Redesigning a nanobody against Salinimonas pullulanase

The target is pullulanase from Salinimonas, a starch-debranching enzyme. The sequence used here may be a single domain of it.

Target sequence: MAGCSSSSVVNQLPGMNSSPSIEFSKLYLRGVFNWWEASAPYRLNEGDEGWYTDIELIADGQPYDFKVSDKVWTPAQTCGAKYQGQHVVALDTVFLVCGSDAQNLQFTPTTTDTYRFTFASASGNEIRLTITRTPD

Starting nanobody (VHH): QVQLVESGGGLVQAGGSLRLSCAASGITSRLNLMAWYRQDPGKQRALVARIFLGGKTDYDDSVKGRFTISRDNAKNTVHLQMNSLKPEDTAVYYCNARYYRTREEYWGQGTQVTVSS

Predicted starting complex, target first:
């Protein structure tokens, strides 16, 4: 990528990347479960452990593809897998990349239940994701 | 075979209330999304309110604070409580339901709501 940092799109060295900070309050959970919409029920809410939304997922043996992003898919505000089809395991912390190279994550619930998707800051152009079940 | 059956429409004076109900039959698993749409003559159906399996709701701005959508997942029914009705709420109201993974979308036959001034 050619150009300078003051007036055009430039690549920056790792560790010196100054992407805009993630605006969690403008992000939506977007995936096959809501037809990839930025709909109000799937907007992230601020909580004690990060920004979250609770969704009920039907366990039918197939993965749900998803990302998190704003209404217009702004690259710097679009976060997802570091590689295509990265599968998220419940309770594990997964680090997502934010940028034009963010790819679909996959989650396969083992039971039909309510799942909390919690996102929080990390370093650089990354954020953290944890998926937990919300017990009855 | 999935069928959606609406009830509760009718004629009401402005300021009044109606409660629409929609029962889904032929369902072997829970529906992801249930919704109410309205259709004015010569126009496309427009979303009025929708409710997801976990109870999250979404409303058209014109009905916020006046209409409340609710669902009973055990019975696969959805309700629309319509309060403070206005003449502009007059329309045919359709029940709608969707599954997550298929493009299958189900519609009721519609129920007329008429609000007289």

The site is mostly loops. One stretch of the target carries the aromatic F33, W35 and Y42, along with E37 and P41. Another runs from T53 to Y64 and mixes the acidic D54, E56 and D60 with the hydrophobic I58. Numbering is sequential along each chain and follows no antibody scheme.

All structures and binding effects here are computed, and none is measured. Each candidate makes replacements in the template, the best nanobody so far, and is compared with it.

1. R30M/K56D changes binder R30, which grazes target I58, and K56, which rests on target P41 and hydrogen-bonds to its backbone and to T53. Is binding tightened or loosened? Prediction: loosened, by the look of it. The candidate has no reliable bound structure. An aspartate probably cannot reproduce lysine's hydrogen bonds, though either replacement could be responsible.

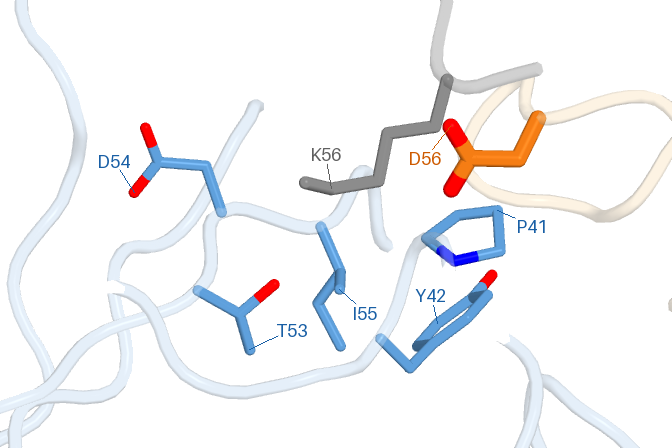
K56D beside target P41, Y42 and T53 to I55, with the old side chain gray, the new one orange and target residues blue. The close-ups each come from a single predicted structure, whose polar contacts are dashed; the discussion ignores those that don't recur across predictions.

2. R98Y replaces a CDR3 arginine that lies against target W35. What verdict would you give it? Prediction: unfavourable; binding goes down. Where the tyrosine would sit is uncertain. Arginine can lay its positive charge against a tryptophan ring, an attraction that tyrosine may not make up for.

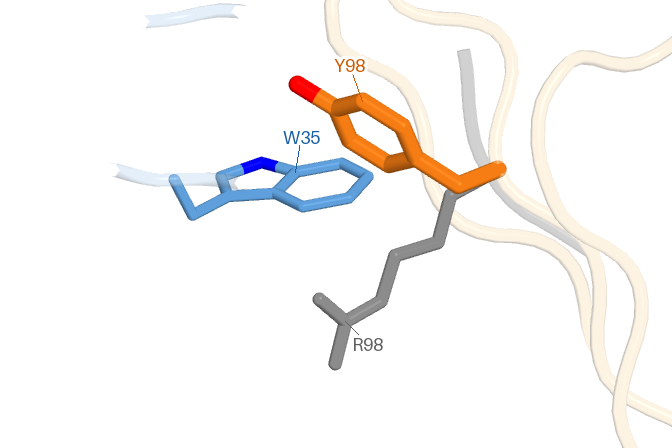
R98Y, overlaid on the template's pose, with target W35.

3. K56R alters the CDR2 lysine that hydrogen-bonds to target T53 and the P41 backbone. Is this an improvement in binding? Prediction: no, a regression. No dependable pose emerges. Since the charge is preserved, the position may need lysine's compact tip.

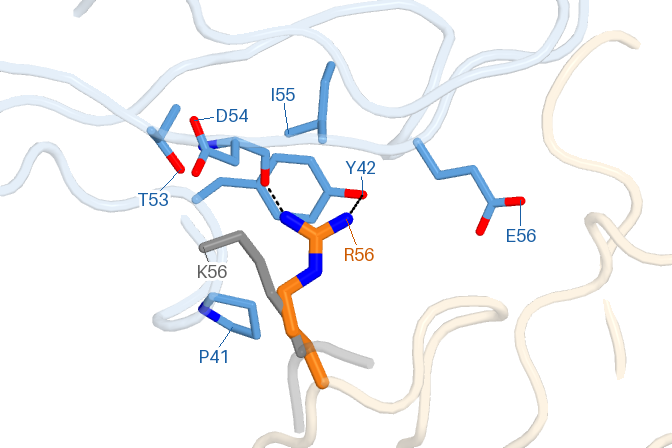
K56R with target P41, Y42 and T53 to E56.

4. Y99H/T102Y changes two CDR3 residues: Y99 only brushes target W35, and T102 has no lasting contact. Should the pair enhance or reduce affinity? Prediction: expected to be strongly enhancing, and this becomes the template. H99 still only brushes W35, while Y102 hydrogen-bonds to target Q62. Binder Y100 now meets target D60, and binder R103 and E105 reach target W35. The whole loop may be better seated, though neither replacement can be credited alone.

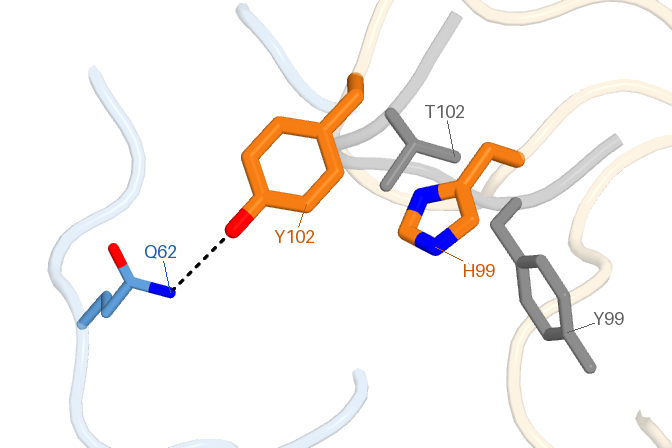
Y99H/T102Y with target Q62.

5. L33E replaces a CDR1 leucine that initially touched target W35 but has no stable contact in this template. How would you describe its impact on binding? Prediction: positive, most likely, and it is carried forward. The new glutamate sits near target E37, where like charges should repel, so the contacts do not explain the gain.

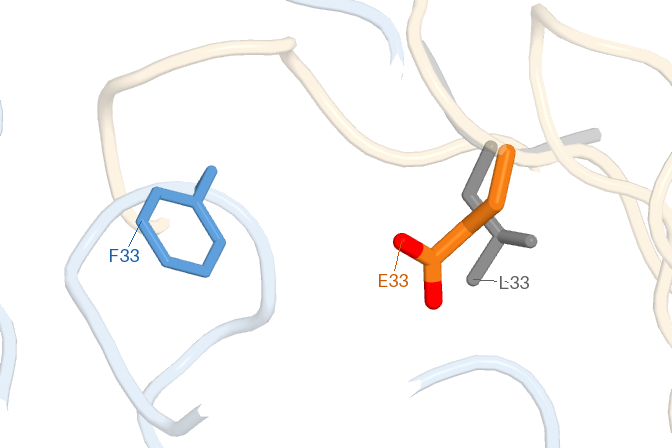
L33E with target F33.

6. R103Q swaps a CDR3 arginine that leans on target W35. Does the candidate bind less well than the template? Prediction: no, about as well, and the template stays. Glutamine keeps the W35 contact, suggesting that charge is dispensable here. Elsewhere, binder D58 loses touch with target P41.

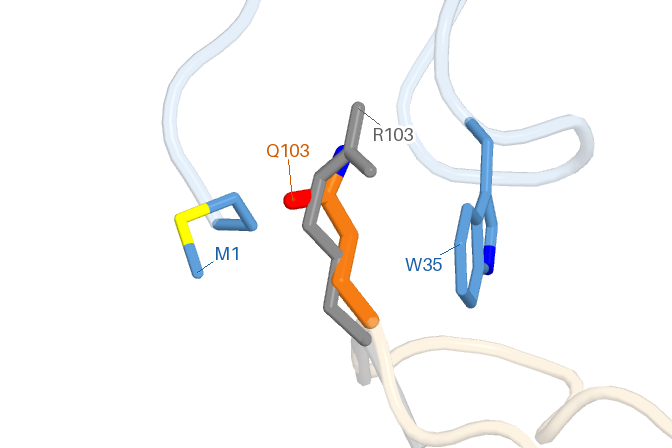
R103Q with target M1 and W35.

7. L53R/T57S changes CDR2, where L53 sits against target E56 and I58 and T57 skims target P41. Is binding tightened or loosened? Prediction: seemingly neither, so the pair is not kept. R53 forms a salt bridge with E56 and still touches I58, S57 skims P41, and binder R101 reaches target V32. The cost of stripping water from the charges may offset the new bridge.

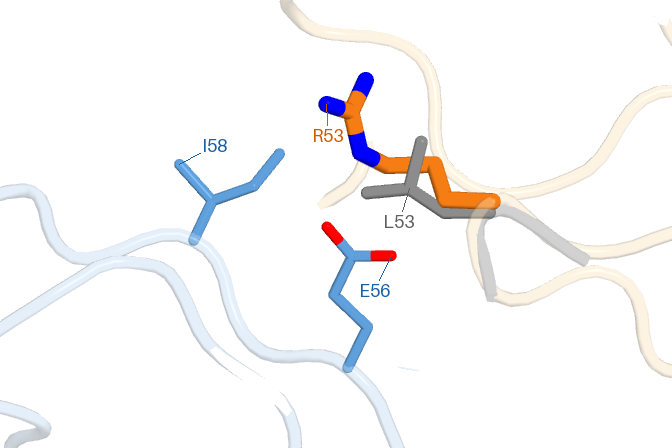
L53R with target E56 and I58.

8. Y102L replaces the CDR3 tyrosine, which in this template touches target W35 and Q62 only lightly. What is your verdict? Prediction: unfavourable; binding goes down sharply. The complex cannot be placed with confidence. Such light contacts hardly explain the loss, although the ring may support the loop's shape in a way leucine cannot.

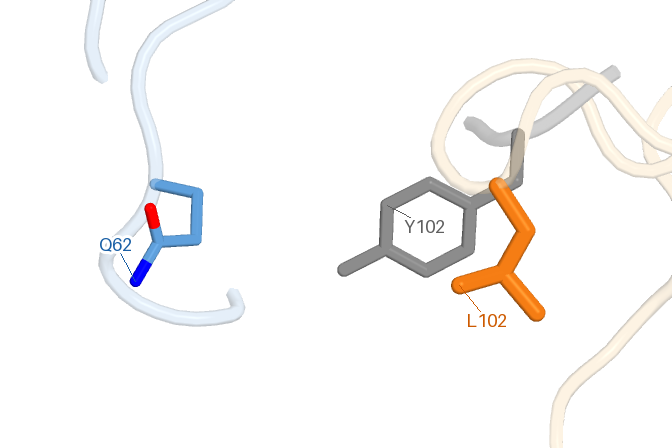
Y102L with target Q62.

9. R98N returns to binder R98, which now forms a salt bridge with target E37 as well as lying against W35. Does it improve binding? Prediction: no, a large regression. There is no trustworthy pose to inspect, but asparagine is neutral and probably too short to serve both partners.

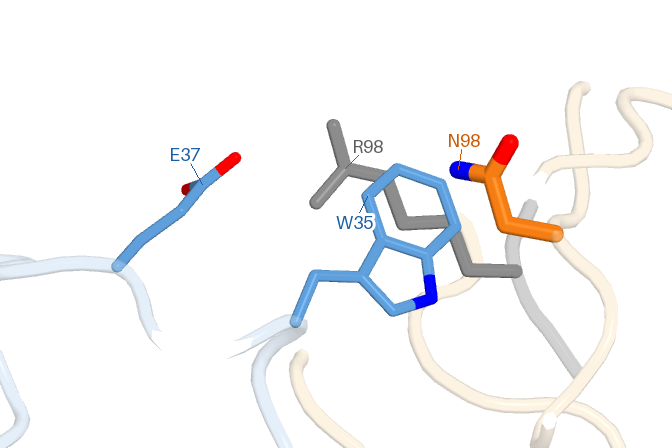
R98N with target W35 and E37.

10. R98F offers the same target pair, W35 and E37, an aromatic ring in place of arginine. Is it expected to enhance or reduce affinity? Prediction: expected to reduce it greatly. The bound arrangement is unresolved. Phenylalanine could in principle stack with tryptophan, but it has no charge to pair with E37.

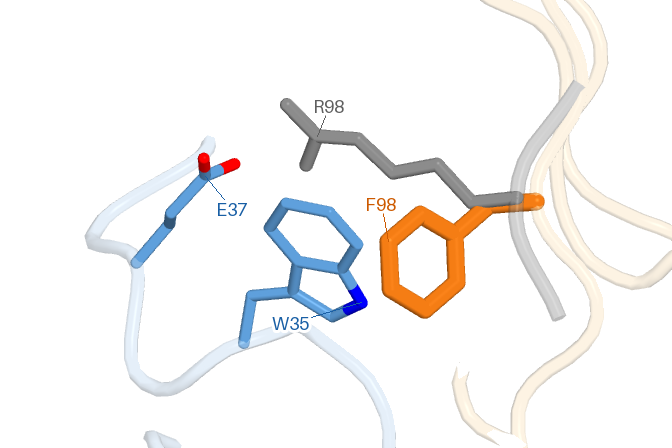
R98F, overlaid on the template's pose, with target W35 and E37.

11. R98K puts lysine where the arginine meets target W35 and E37. What is the impact on binding? Prediction: negligible, most likely, and the template keeps arginine. Lysine preserves both the ring contact and the salt bridge. Set beside tyrosine, asparagine and phenylalanine, this suggests that the position needs a long, positively charged side chain.

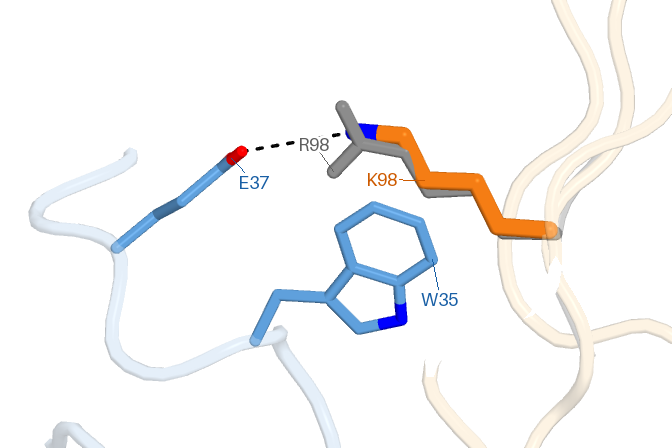
R98K with target W35 and E37.

12. T57R/R103G changes binder T57, at the fringe of target P41, and R103, which rests on target W35. Does the candidate bind less well than the template? Prediction: yes, far less well. No convincing pose is found. Glycine removes the side chain that met W35 and may loosen CDR3, but the bulky arginine at 57 could also be to blame.

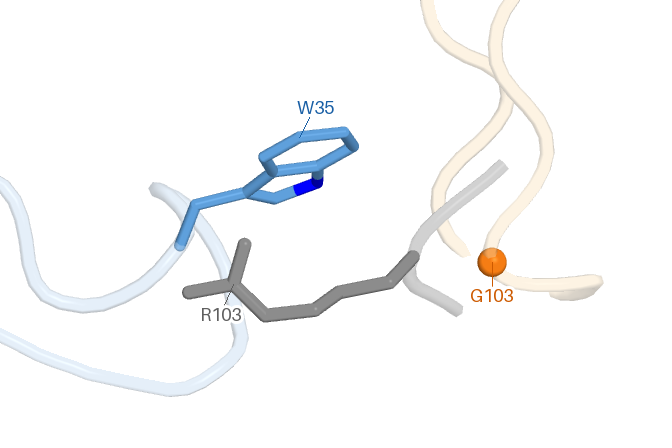
R103G, overlaid on the template's pose, with target W35.

13. Y100V/R101H alters the middle of CDR3. Y100 contacts target I58, D60 and Y64 and hydrogen-bonds to D60. R101 forms a salt bridge with target D60, hydrogen-bonds to the Q62 and P63 backbone, and lies against Q62 and Y64. Is binding tightened or loosened? Prediction: loosened, by the look of it. V100 keeps I58 and Y64 but loses D60. H101 still touches Q62 and Y64, but trades the bridge for a hydrogen bond and loses the backbone bonds. These losses probably outweigh a new salt bridge from binder R30 to target D60.

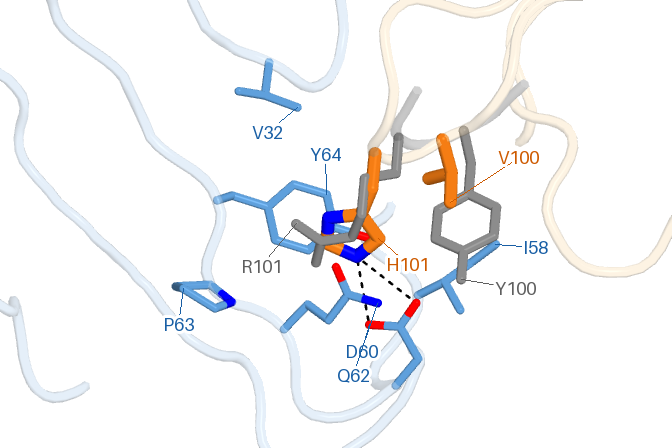
Y100V/R101H with target V32, I58, D60, Q62, P63 and Y64.

14. D58Y replaces a CDR2 aspartate that sits against target P41. What verdict would you give it? Prediction: unfavourable; binding falls steeply. With no reliable pose the cause is uncertain, but there may be too little room for a ring.

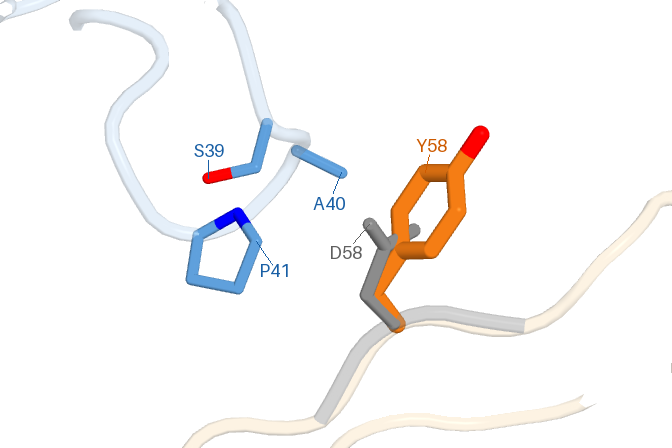
D58Y, overlaid on the template's pose, with target S39, A40 and P41.

15. N32Y changes a CDR1 asparagine that hydrogen-bonds to the backbone of target F33. Is this an improvement in binding? Prediction: yes, a large one, and it joins the template. Y32 itself makes no persistent contact. Binder F52 gains target S39, binder H99 gains a backbone hydrogen bond to target W35, and binder R101 reaches target V32. Binder E33 is no longer close to target E37, although binder R50 loses its bridge to E37 and binder K56 its bond to the target P41 backbone. The benefit seems indirect, perhaps a shift in how the nanobody sits.

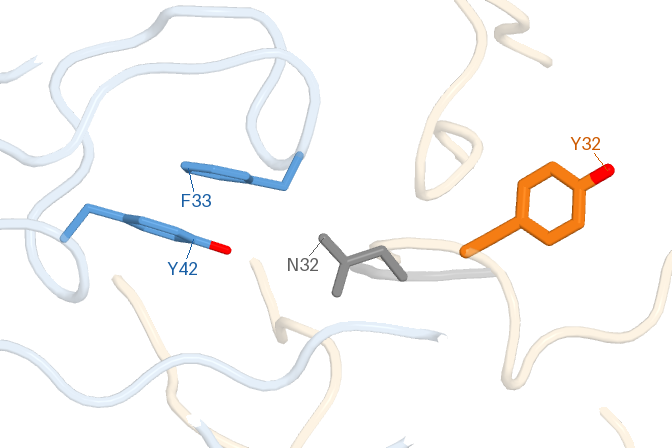
N32Y with target F33 and Y42.

16. F52T replaces the CDR2 phenylalanine that covers target S39, P41 and Y42. How would you describe its impact on binding? Prediction: positive, most likely, giving a new template. Threonine keeps P41 and Y42. Binder R50 regains its bridge to target E37 and touches P41, while binder L31 meets target I58. The smaller side chain may let its neighbours approach more closely.

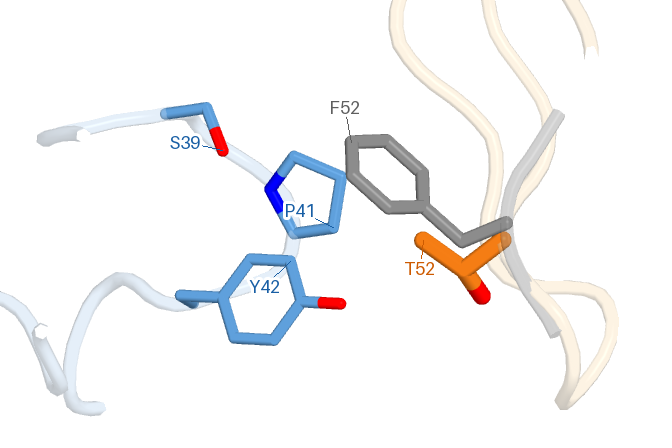
F52T with target S39, P41 and Y42.

17. R101F replaces the CDR3 arginine that pairs with target D60, bonds to the Q62 and P63 backbone, and contacts V32, Q62 and Y64. What effect on binding would you expect? Prediction: strongly negative, most likely. The candidate has no well-defined pose. Phenylalanine can form neither the salt bridge nor those hydrogen bonds, which probably accounts for the loss.

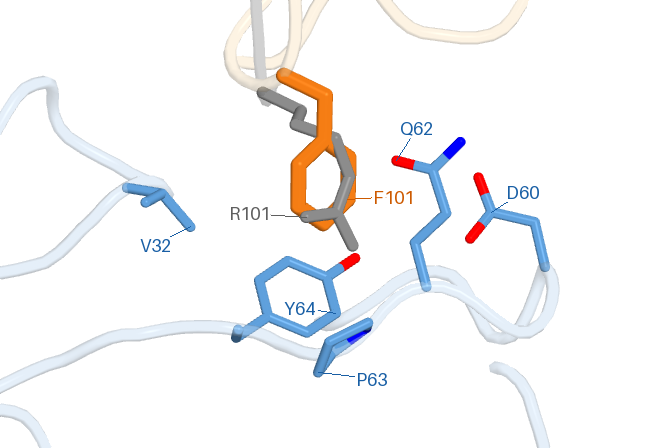
R101F with target V32, D60, Q62, P63 and Y64.

The best design overall is candidate 16, carrying N32Y/L33E/F52T/Y99H/T102Y. It is predicted to bind far better than the starting nanobody, and its interface is modelled with confidence.

Final sequence: QVQLVESGGGLVQAGGSLRLSCAASGITSRLYEMAWYRQDPGKQRALVARITLGGKTDYDDSVKGRFTISRDNAKNTVHLQMNSLKPEDTAVYYCNARHYRYREEYWGQGTQVTVSS

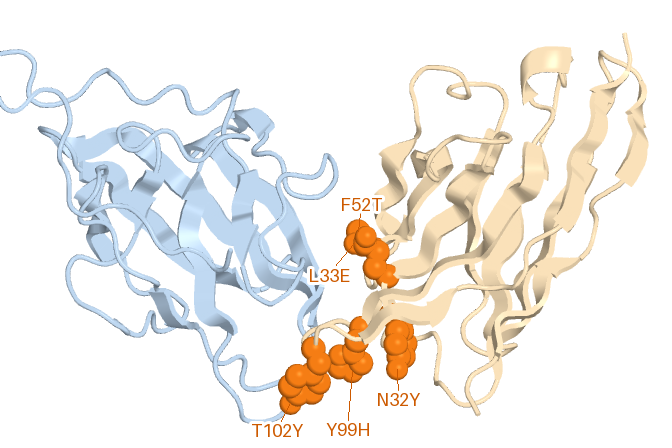
The final complex, with the target pale blue, the binder pale orange and side chains that differ from the start as orange spheres.

The predictions favour a binder whose CDR3 spans two patches of the target. At target W35 and E37, binder position 98 needs a long positive side chain, arginine or lysine, while 103 accepts arginine or glutamine. From target I58 to Y64, binder Y100 and R101 combine close packing with polar bonds to D60 and the nearby backbone. Tyrosine is favoured at 102, where in the final model it hydrogen-bonds to target Q62 and, through its backbone, to W35.

Around target P41, the predictions favour a CDR2 with R50 bridging to target E37, a small threonine at 52, lysine at 56 and aspartate at 58, while binder L53 covers target E56 and I58. In CDR1 they favour Y32 and E33, for reasons that direct contacts do not reveal. They argue against uncharged residues at 98, phenylalanine at 101, leucine at 102, tyrosine at 58 and even the conservative arginine at 56.